# Fitting a nanobody to a bacterial N-acetyltransferase

This site on a bacterial N-acetyltransferase poses a problem of mixed chemistry. Acidic and basic side chains sit among small alanines on its helices, next to a strand and a glycine-rich loop. A nanobody has to cover this uneven surface while paying for the water it displaces from charged groups.

Target sequence: MSNEGLEIRHHDEGSQGEYRAHLSNSDKIGRLTWKKRGENVRVADHTLVPKEIGGRGIAAALVDALIKDARQEGFKIVPQCSYVEKKFDEHPEWSDLRAL

Starting nanobody sequence: EVQLVESGGGVVQPGGSLRLSCAASGFAVRDATLYWYRQAAGIERELIASINQLGVPYYVDSVKGRFTISRDNSENTMYLQMNSLRAEDTGLYYCAALVLRRGIYKFYWGQGTLVTVSS

A model of the two together, with the target as the first chain:
Amino acid sequence: MSNEGLEIRHHDEGSQGEYRAHLSNSDKIGRLTWKKRGENVRVADHTLVPKEIGGRGIAAALVDALIKDARQEGFKIVPQCSYVEKKFDEHPEWSDLRAL
Amino acid sequence: EVQLVESGGGVVQPGGSLRLSCAASGFAVRDATLYWYRQAAGIERELIASINQLGVPYYVDSVKGRFTISRDNSENTMYLQMNSLRAEDTGLYYCAALVLRRGIYKFYWGQGTLVTVSS
Repeated sequence: MSNEGLEIRHHDEGSQGEYRAHLSNSDKIGRLTWKKRGENVRVADHTLVPKEIGGRGIAAALVDALIKDARQEGFKIVPQCSYVEKKFDEHPEWSDLRAL
Repeated sequence: EVQLVESGGGVVQPGGSLRLSCAASGFAVRDATLYWYRQAAGIERELIASINQLGVPYYVDSVKGRFTISRDNSENTMYLQMNSLRAEDTGLYYCAALVLRRGIYKFYWGQGTLVTVSS
């Protein structure tokens, strides 16, 4: 249906990276980008879901993938993007992952 | 093979309650983020609730306080308790899961169960 074949791949370039959400029925991709700040902090600076694939929970899935990686890999997140900031405000249990 | 099977949909009057179930196979629900989406006629499917690997729920504003997402790891099943139902809650309800496999997060869908709220 709307999110048929959704896969999220992480592309880590060291000083920056992004999570890319791919759908089997669209060439549009959702993106959540980050930049490194210091040794173990990632600034989540943009969340972009094209309107052609909007309203499908793709942004929430991108943030969920970022959070899971932060817990597994031990980095903290600065939620610079307003969407990611909203998600952190809604999830008090993520407070240990939040950086200045 | 990953499968998600919803059940529990039906017809209910405004103010009523329903409990939806989503039985999972091919992965353990404790290892995934689980979601409920709904789709009203002519509208894109929308996220309404999720539950993460720690069992912590999230709700969109339109359902907060009325709906409760939960899971039972021993039965490998997710639930959505829907109370104080309104006409605008009518739609197809889908469960979904985000599962990490071989370094890739894959998103799986159920088939949907119909909920109709009408007098």

All structures and outcomes here are computed, and none has been confirmed by experiment. Each step mutates the working design, the best variant so far. Numbering runs sequentially along each chain and follows no antibody scheme.

## 1. p.Gln53Asp

Gln53, in the binder's CDR2 loop, rests against target Lys68. With p.Gln53Asp, predicted affinity improves over the starting design.

Asp53 forms a salt bridge with Lys68. The charge pairing probably explains the gain, which comes even though binder Tyr37 loses its contacts with target Arg56. The mutation is carried forward.

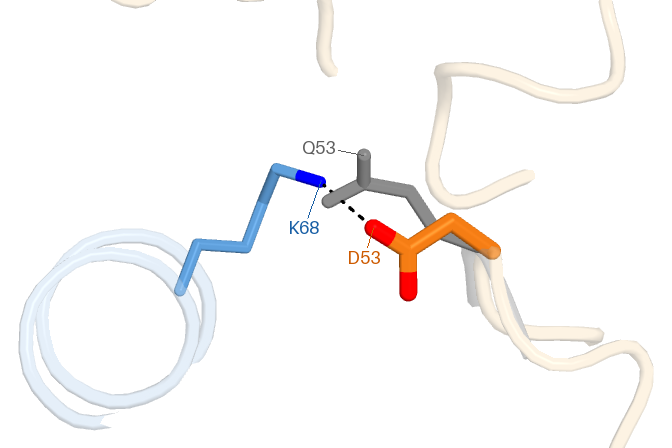
The site of p.Gln53Asp, with the old side chain in gray, the new one in orange and target Lys68 in blue. In every panel, a dashed line is a polar contact in that particular model; a bond that most other predictions lack is treated as absent in the text.

## 2. p.Tyr35Val

Tyr35 of CDR1 lies against target Asp64 and hydrogen-bonds to it. Versus the working design, p.Tyr35Val is predicted to bind far worse.

The variant cannot be placed reliably on the target. Valine has neither tyrosine's reach nor its hydroxyl, so loss of the Asp64 bond is a plausible cause. Tyr35 stays.

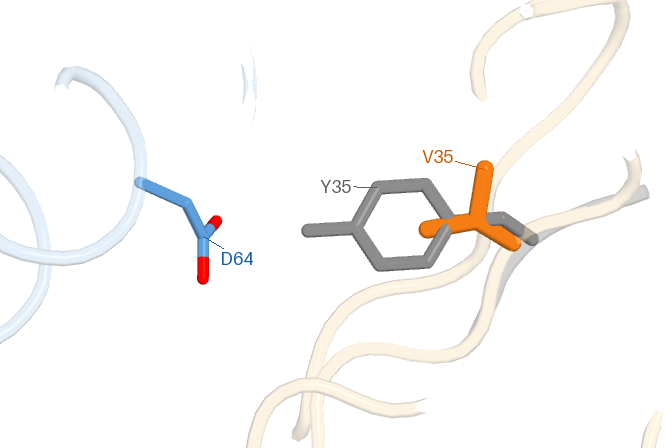
The site of p.Tyr35Val beside target Asp64.

## 3. p.Asp31Gln

Asp31 of CDR1 only grazes target Lys68. The computed binding outlook for p.Asp31Gln is about neutral.

Gln31 makes a backbone hydrogen bond to Lys68. Such a bond needs no particular side chain, which may explain the tolerance. The working design keeps Asp31.

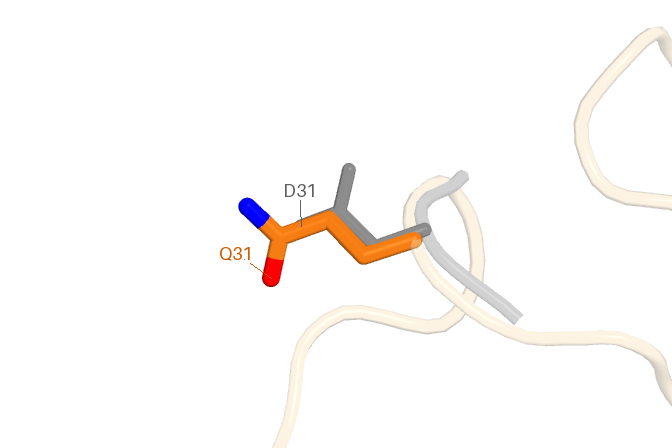
The site of p.Asp31Gln, with no target residue near enough to draw.

## 4. p.Asn52Gly + p.Phe107Leu

Asn52 of CDR2 hydrogen-bonds to target Glu93. Phe107 of CDR3 pairs backbones with target Leu6 and touches both Leu6 and Ala61. The two mutations together greatly improve predicted affinity.

Gly52 has no stable contact, while Leu107 keeps the bond and packing with Leu6. Leucine may fit more easily beside the strand, or glycine may relax CDR2, but this step cannot separate them. Both enter the working design.

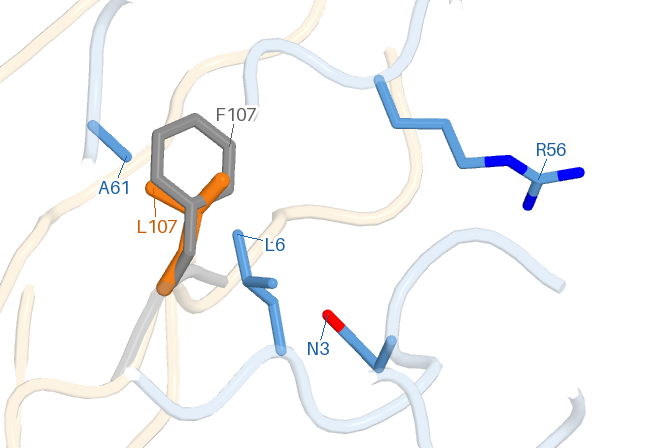
The site of p.Phe107Leu among target Asn3, Leu6, Arg56 and Ala61.

## 5. p.Tyr35Asn + p.Tyr105Val

Binder Tyr35 bonds to target Asp64. Tyr105 of CDR3 spans the target's strand and helix: it pairs backbones with Ile8, lies over Ala65, Lys68 and Asp69, and hydrogen-bonds to Asp69. Versus the working design, this pair is expected to bind far worse.

No dependable complex emerges. The shorter side chains probably fail to reach the helix, though the share of each is unknown. Both tyrosines remain.

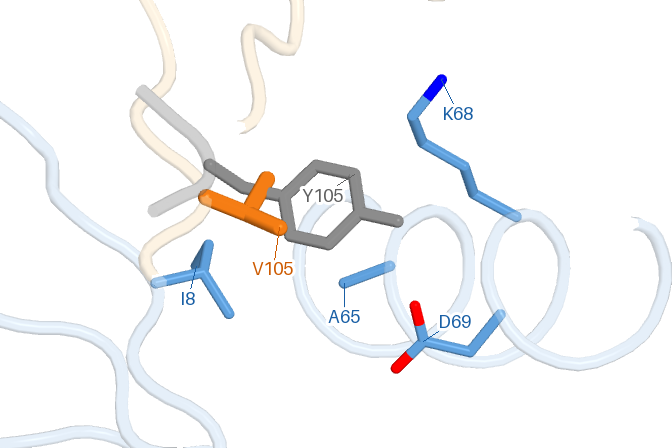
The site of p.Tyr105Val with target Ile8, Ala65, Lys68 and Asp69.

## 6. p.Tyr58His + p.Leu98Val

Tyr58 of CDR2 hydrogen-bonds to target Glu90 and leans on Glu90 and His91. Leu98 of CDR3 covers target Ala61 and Asp64. The modelled binding outlook for the pair is strongly negative.

His58 bonds to His91, Glu93 and the Glu90 backbone, and Val98 keeps leucine's partners. Among other shifts, binder Tyr35 lets go of Asp64, which now bonds to binder Thr33. The new hydrogen bonds apparently cannot repay this rearrangement. Neither mutation is kept.

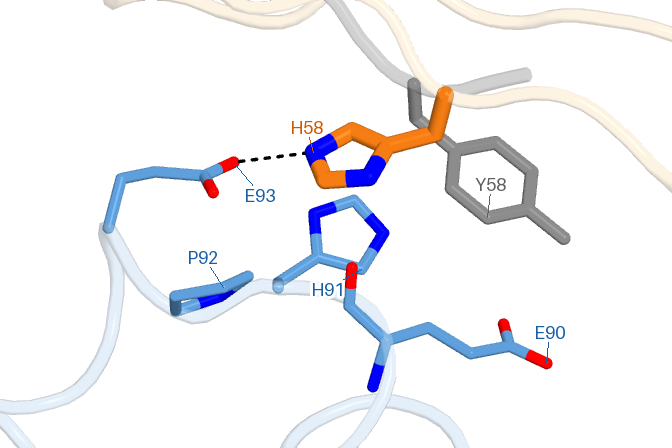
The site of p.Tyr58His with target Glu90, His91, Pro92 and Glu93.

## 7. p.Ala32Trp + p.Asp53Gln

Ala32 of CDR1 scarcely reaches target Lys68, the salt-bridge partner of binder Asp53. With both mutated, predicted affinity falls below that of the working design.

Trp32 presses against Lys68 and Gln53 hydrogen-bonds to it, but the salt bridge is gone, as is the bond from binder Tyr58 to target Glu90. Losing the charge probably contributes, in line with step 1. The pair is dropped.

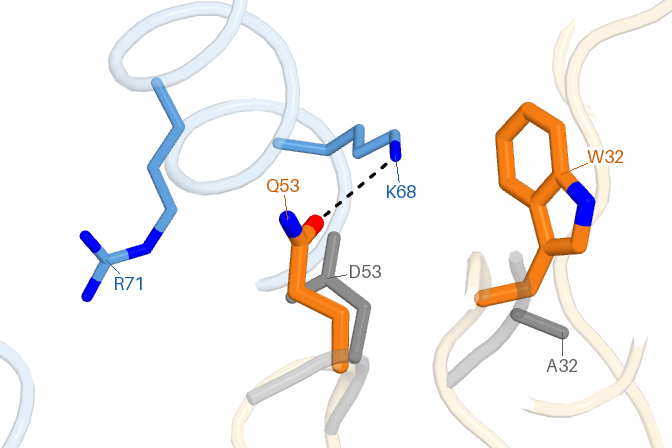
The sites of p.Ala32Trp + p.Asp53Gln with target Lys68 and Arg71.

## 8. p.Asp31Glu + p.Tyr105Lys

In the working design, Asp31 now makes a backbone hydrogen bond to target Lys68, and Tyr105 links target Ile8 to the helix. Against that design, the pair is predicted to bind far worse.

The binding geometry is too uncertain to read. Lys105 would replace a flat ring with a positive charge near Lys68, a likely cost, although Glu31 may also matter. Neither is adopted.

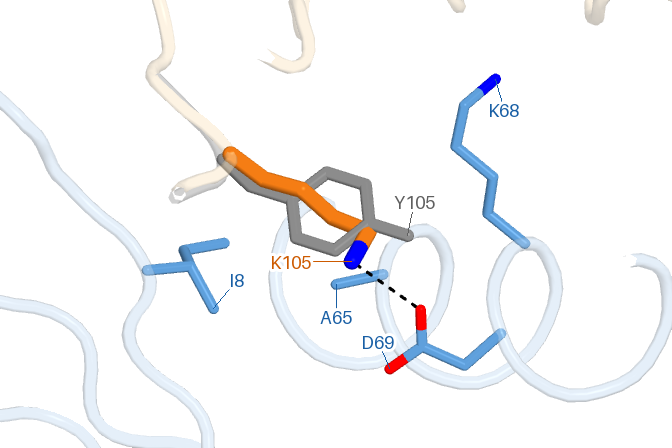
The site of p.Tyr105Lys with target Ile8, Ala65, Lys68 and Asp69.

## 9. p.Asp53Ser + p.Leu98Arg

Binder Asp53 pairs with target Lys68, and binder Leu98 sits on target Ala61 and Asp64. The computed outlook for these mutations is sharply negative.

The variant has no trustworthy placement. Serine removes the salt bridge, and arginine may be too long and polar for the space against the helix, despite the nearby acid. The working design is unchanged.

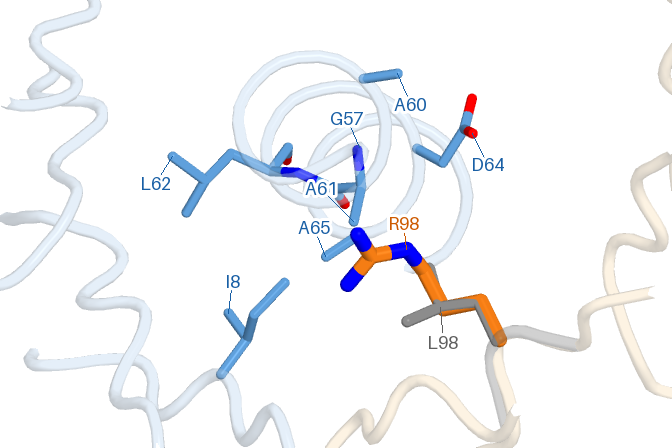
The p.Leu98Arg variant laid onto the earlier design's pose, near target residues including Ala60, Ala61, Asp64 and Ala65.

## 10. p.Tyr105His + p.Leu107Trp

Binder Tyr105 and Leu107 pair backbones with target Ile8 and Leu6, respectively, and the tyrosine also covers the helix. Predicted affinity drops steeply with the two mutations.

Both backbone bonds survive. His105 still bonds to target Asp69 but no longer packs against it, while Trp107 adds contact with target Asn3. Losses elsewhere, including binder Ile104 against target Arg9, suggest a shifted fit. Both mutations are set aside.

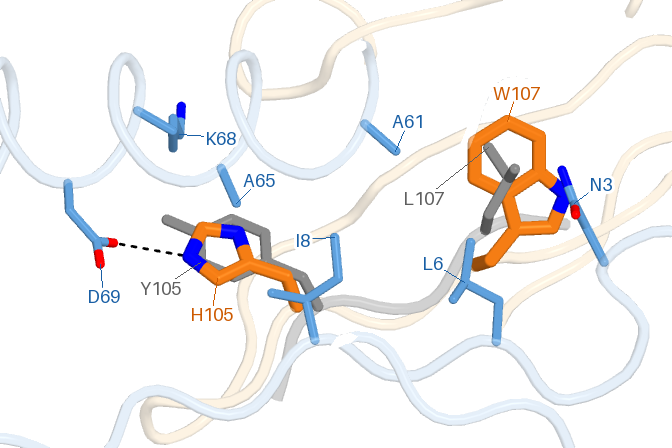
The sites of p.Tyr105His + p.Leu107Trp with target Asn3, Leu6, Ile8, Ala61, Ala65, Lys68 and Asp69.

## 11. p.Asp31Glu + p.Leu107Ile

Binder Asp31 bonds through its backbone to target Lys68, and binder Leu107 bonds to and rests on target Leu6. Versus the working design, the pair is modelled to bind worse.

Glu31 and Ile107 make the same contacts, so the contacts do not explain the decline. Asp31 and Leu107 stay.

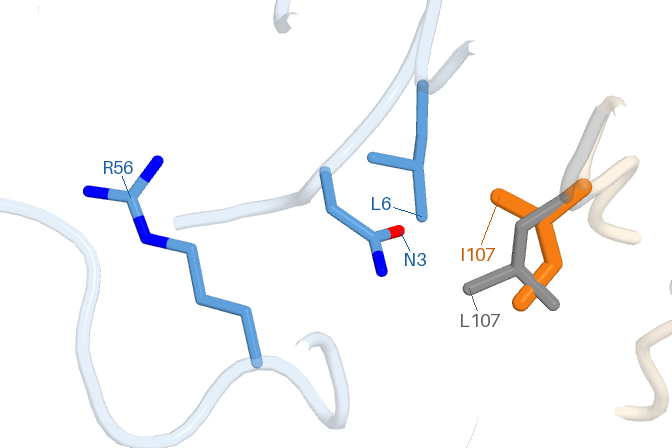
The site of p.Leu107Ile with target Asn3, Leu6 and Arg56.

## 12. p.Gly52Asn + p.Lys106Tyr

Binder Gly52 has no regular partner, while Lys106 of CDR3 lies along target Glu7 in a salt bridge. The predicted binding outlook for the pair is positive.

The restored Asn52 just brushes target Glu93, and Tyr106 lies against Glu7 without the charge pairing. A ring may cover the strand better than a flexible lysine does, but its effect is not isolated. Both mutations are carried forward.

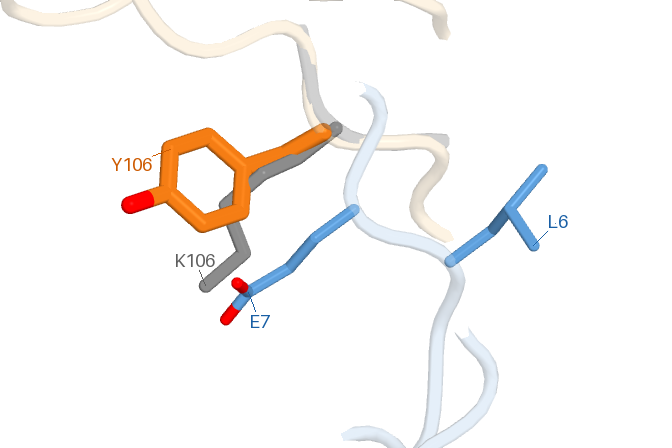
The site of p.Lys106Tyr with target Leu6 and Glu7.

## 13. p.Tyr105His

Binder Tyr105 still bonds to target Ile8 and Asp69 and covers Ala65, Lys68 and Asp69. With p.Tyr105His alone, computed affinity diminishes.

His105 preserves both hydrogen bonds but loses the packing against Asp69. The larger ring therefore seems to matter beyond hydrogen bonding, and Tyr105 is retained.

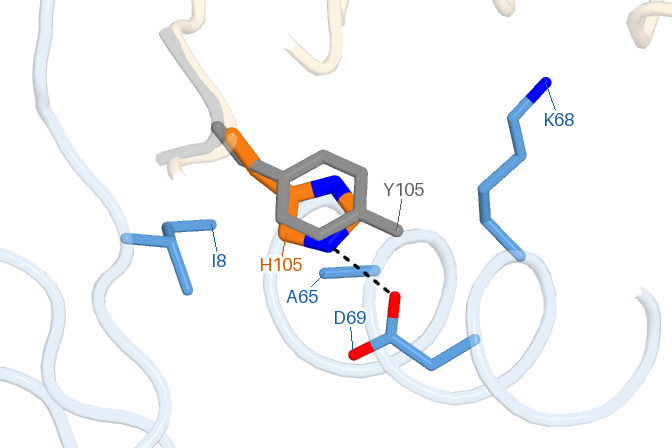
The site of p.Tyr105His with target Ile8, Ala65, Lys68 and Asp69.

## 14. p.Tyr35Gly

Binder Tyr35 holds target Asp64 through packing and a hydrogen bond. Versus the working design, p.Tyr35Gly is predicted to bind far worse.

Gly35 makes no lasting contact, and binder Leu54 parts from target Arg71. As with valine and asparagine, the replacement is probably too short to do tyrosine's job. It is discarded.

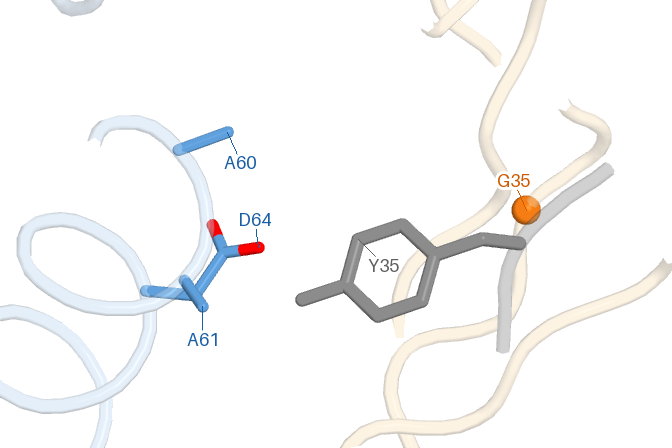
The site of p.Tyr35Gly with target Ala60, Ala61 and Asp64.

## 15. p.Asp53Asn

Binder Asp53 maintains its salt bridge to target Lys68. The expected binding outlook for p.Asp53Asn is negative.

Asn53 finds no consistent partner. Since asparagine is about the size of aspartate but neutral, the result points to charge as the useful property. Asp53 stays.

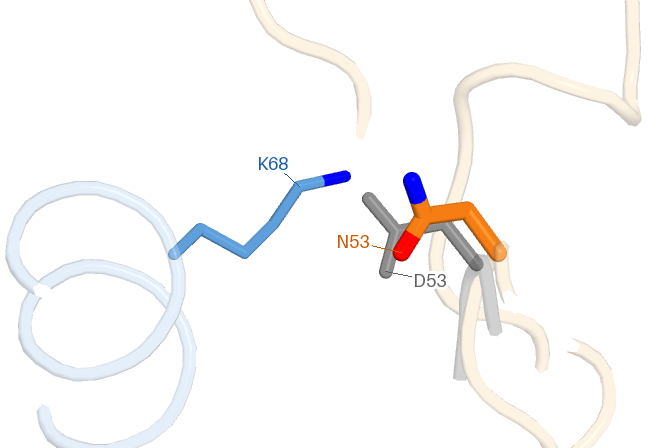
The site of p.Asp53Asn beside target Lys68.

## 16. p.Ile104Asp

Ile104 of CDR3 lies across target Glu7 and Arg9. With p.Ile104Asp, predicted affinity is greatly diminished.

Asp104 still touches Arg9 but brings a negative charge close to Glu7. Repulsion and lost nonpolar packing probably outweigh a new hydrogen bond from binder Tyr106 to Glu7. Ile104 is kept.

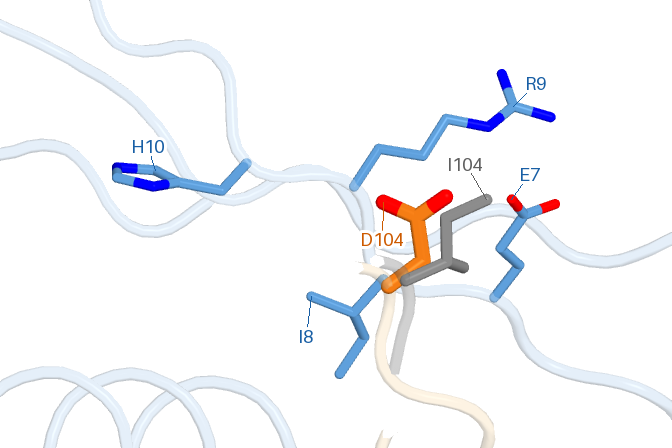
The site of p.Ile104Asp with target Glu7, Ile8, Arg9 and His10.

## The best design and what the target favors

The design from step 12 ranks highest. It differs from the start by p.Gln53Asp + p.Lys106Tyr + p.Phe107Leu and is predicted to bind far better, with a confidently modelled interface.

Final nanobody sequence: EVQLVESGGGVVQPGGSLRLSCAASGFAVRDATLYWYRQAAGIERELIASINDLGVPYYVDSVKGRFTISRDNSENTMYLQMNSLRAEDTGLYYCAALVLRRGIYYLYWGQGTLVTVSS

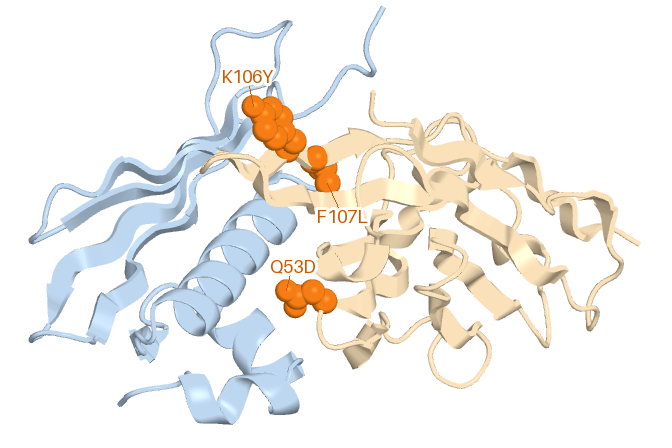
The whole final complex, with the target in pale blue, the binder in pale orange and side chains that differ from the start as orange spheres.

On the target's helices, the predictions favor tyrosines at binder positions 35 and 105, reaching Asp64 and Asp69, and a negative charge at 53, facing Lys68. Single mutations support all three. Binder Tyr58 and Leu98 also look worth keeping, though they are changed only in pairs, while position 31 tolerates glutamine.

Along the target strand, the predictions favor backbone pairing from binder positions 105 and 107 to Ile8 and Leu6, with a nonpolar side chain at 104. Tyrosine at 106 and leucine at 107 belong to the best combination, but their support comes from paired mutations.

The predictions disfavor shrinking Tyr35 or Tyr105, neutralizing Asp53, and placing an acid beside target Glu7. They also caution against trading an established fit for extra hydrogen bonds.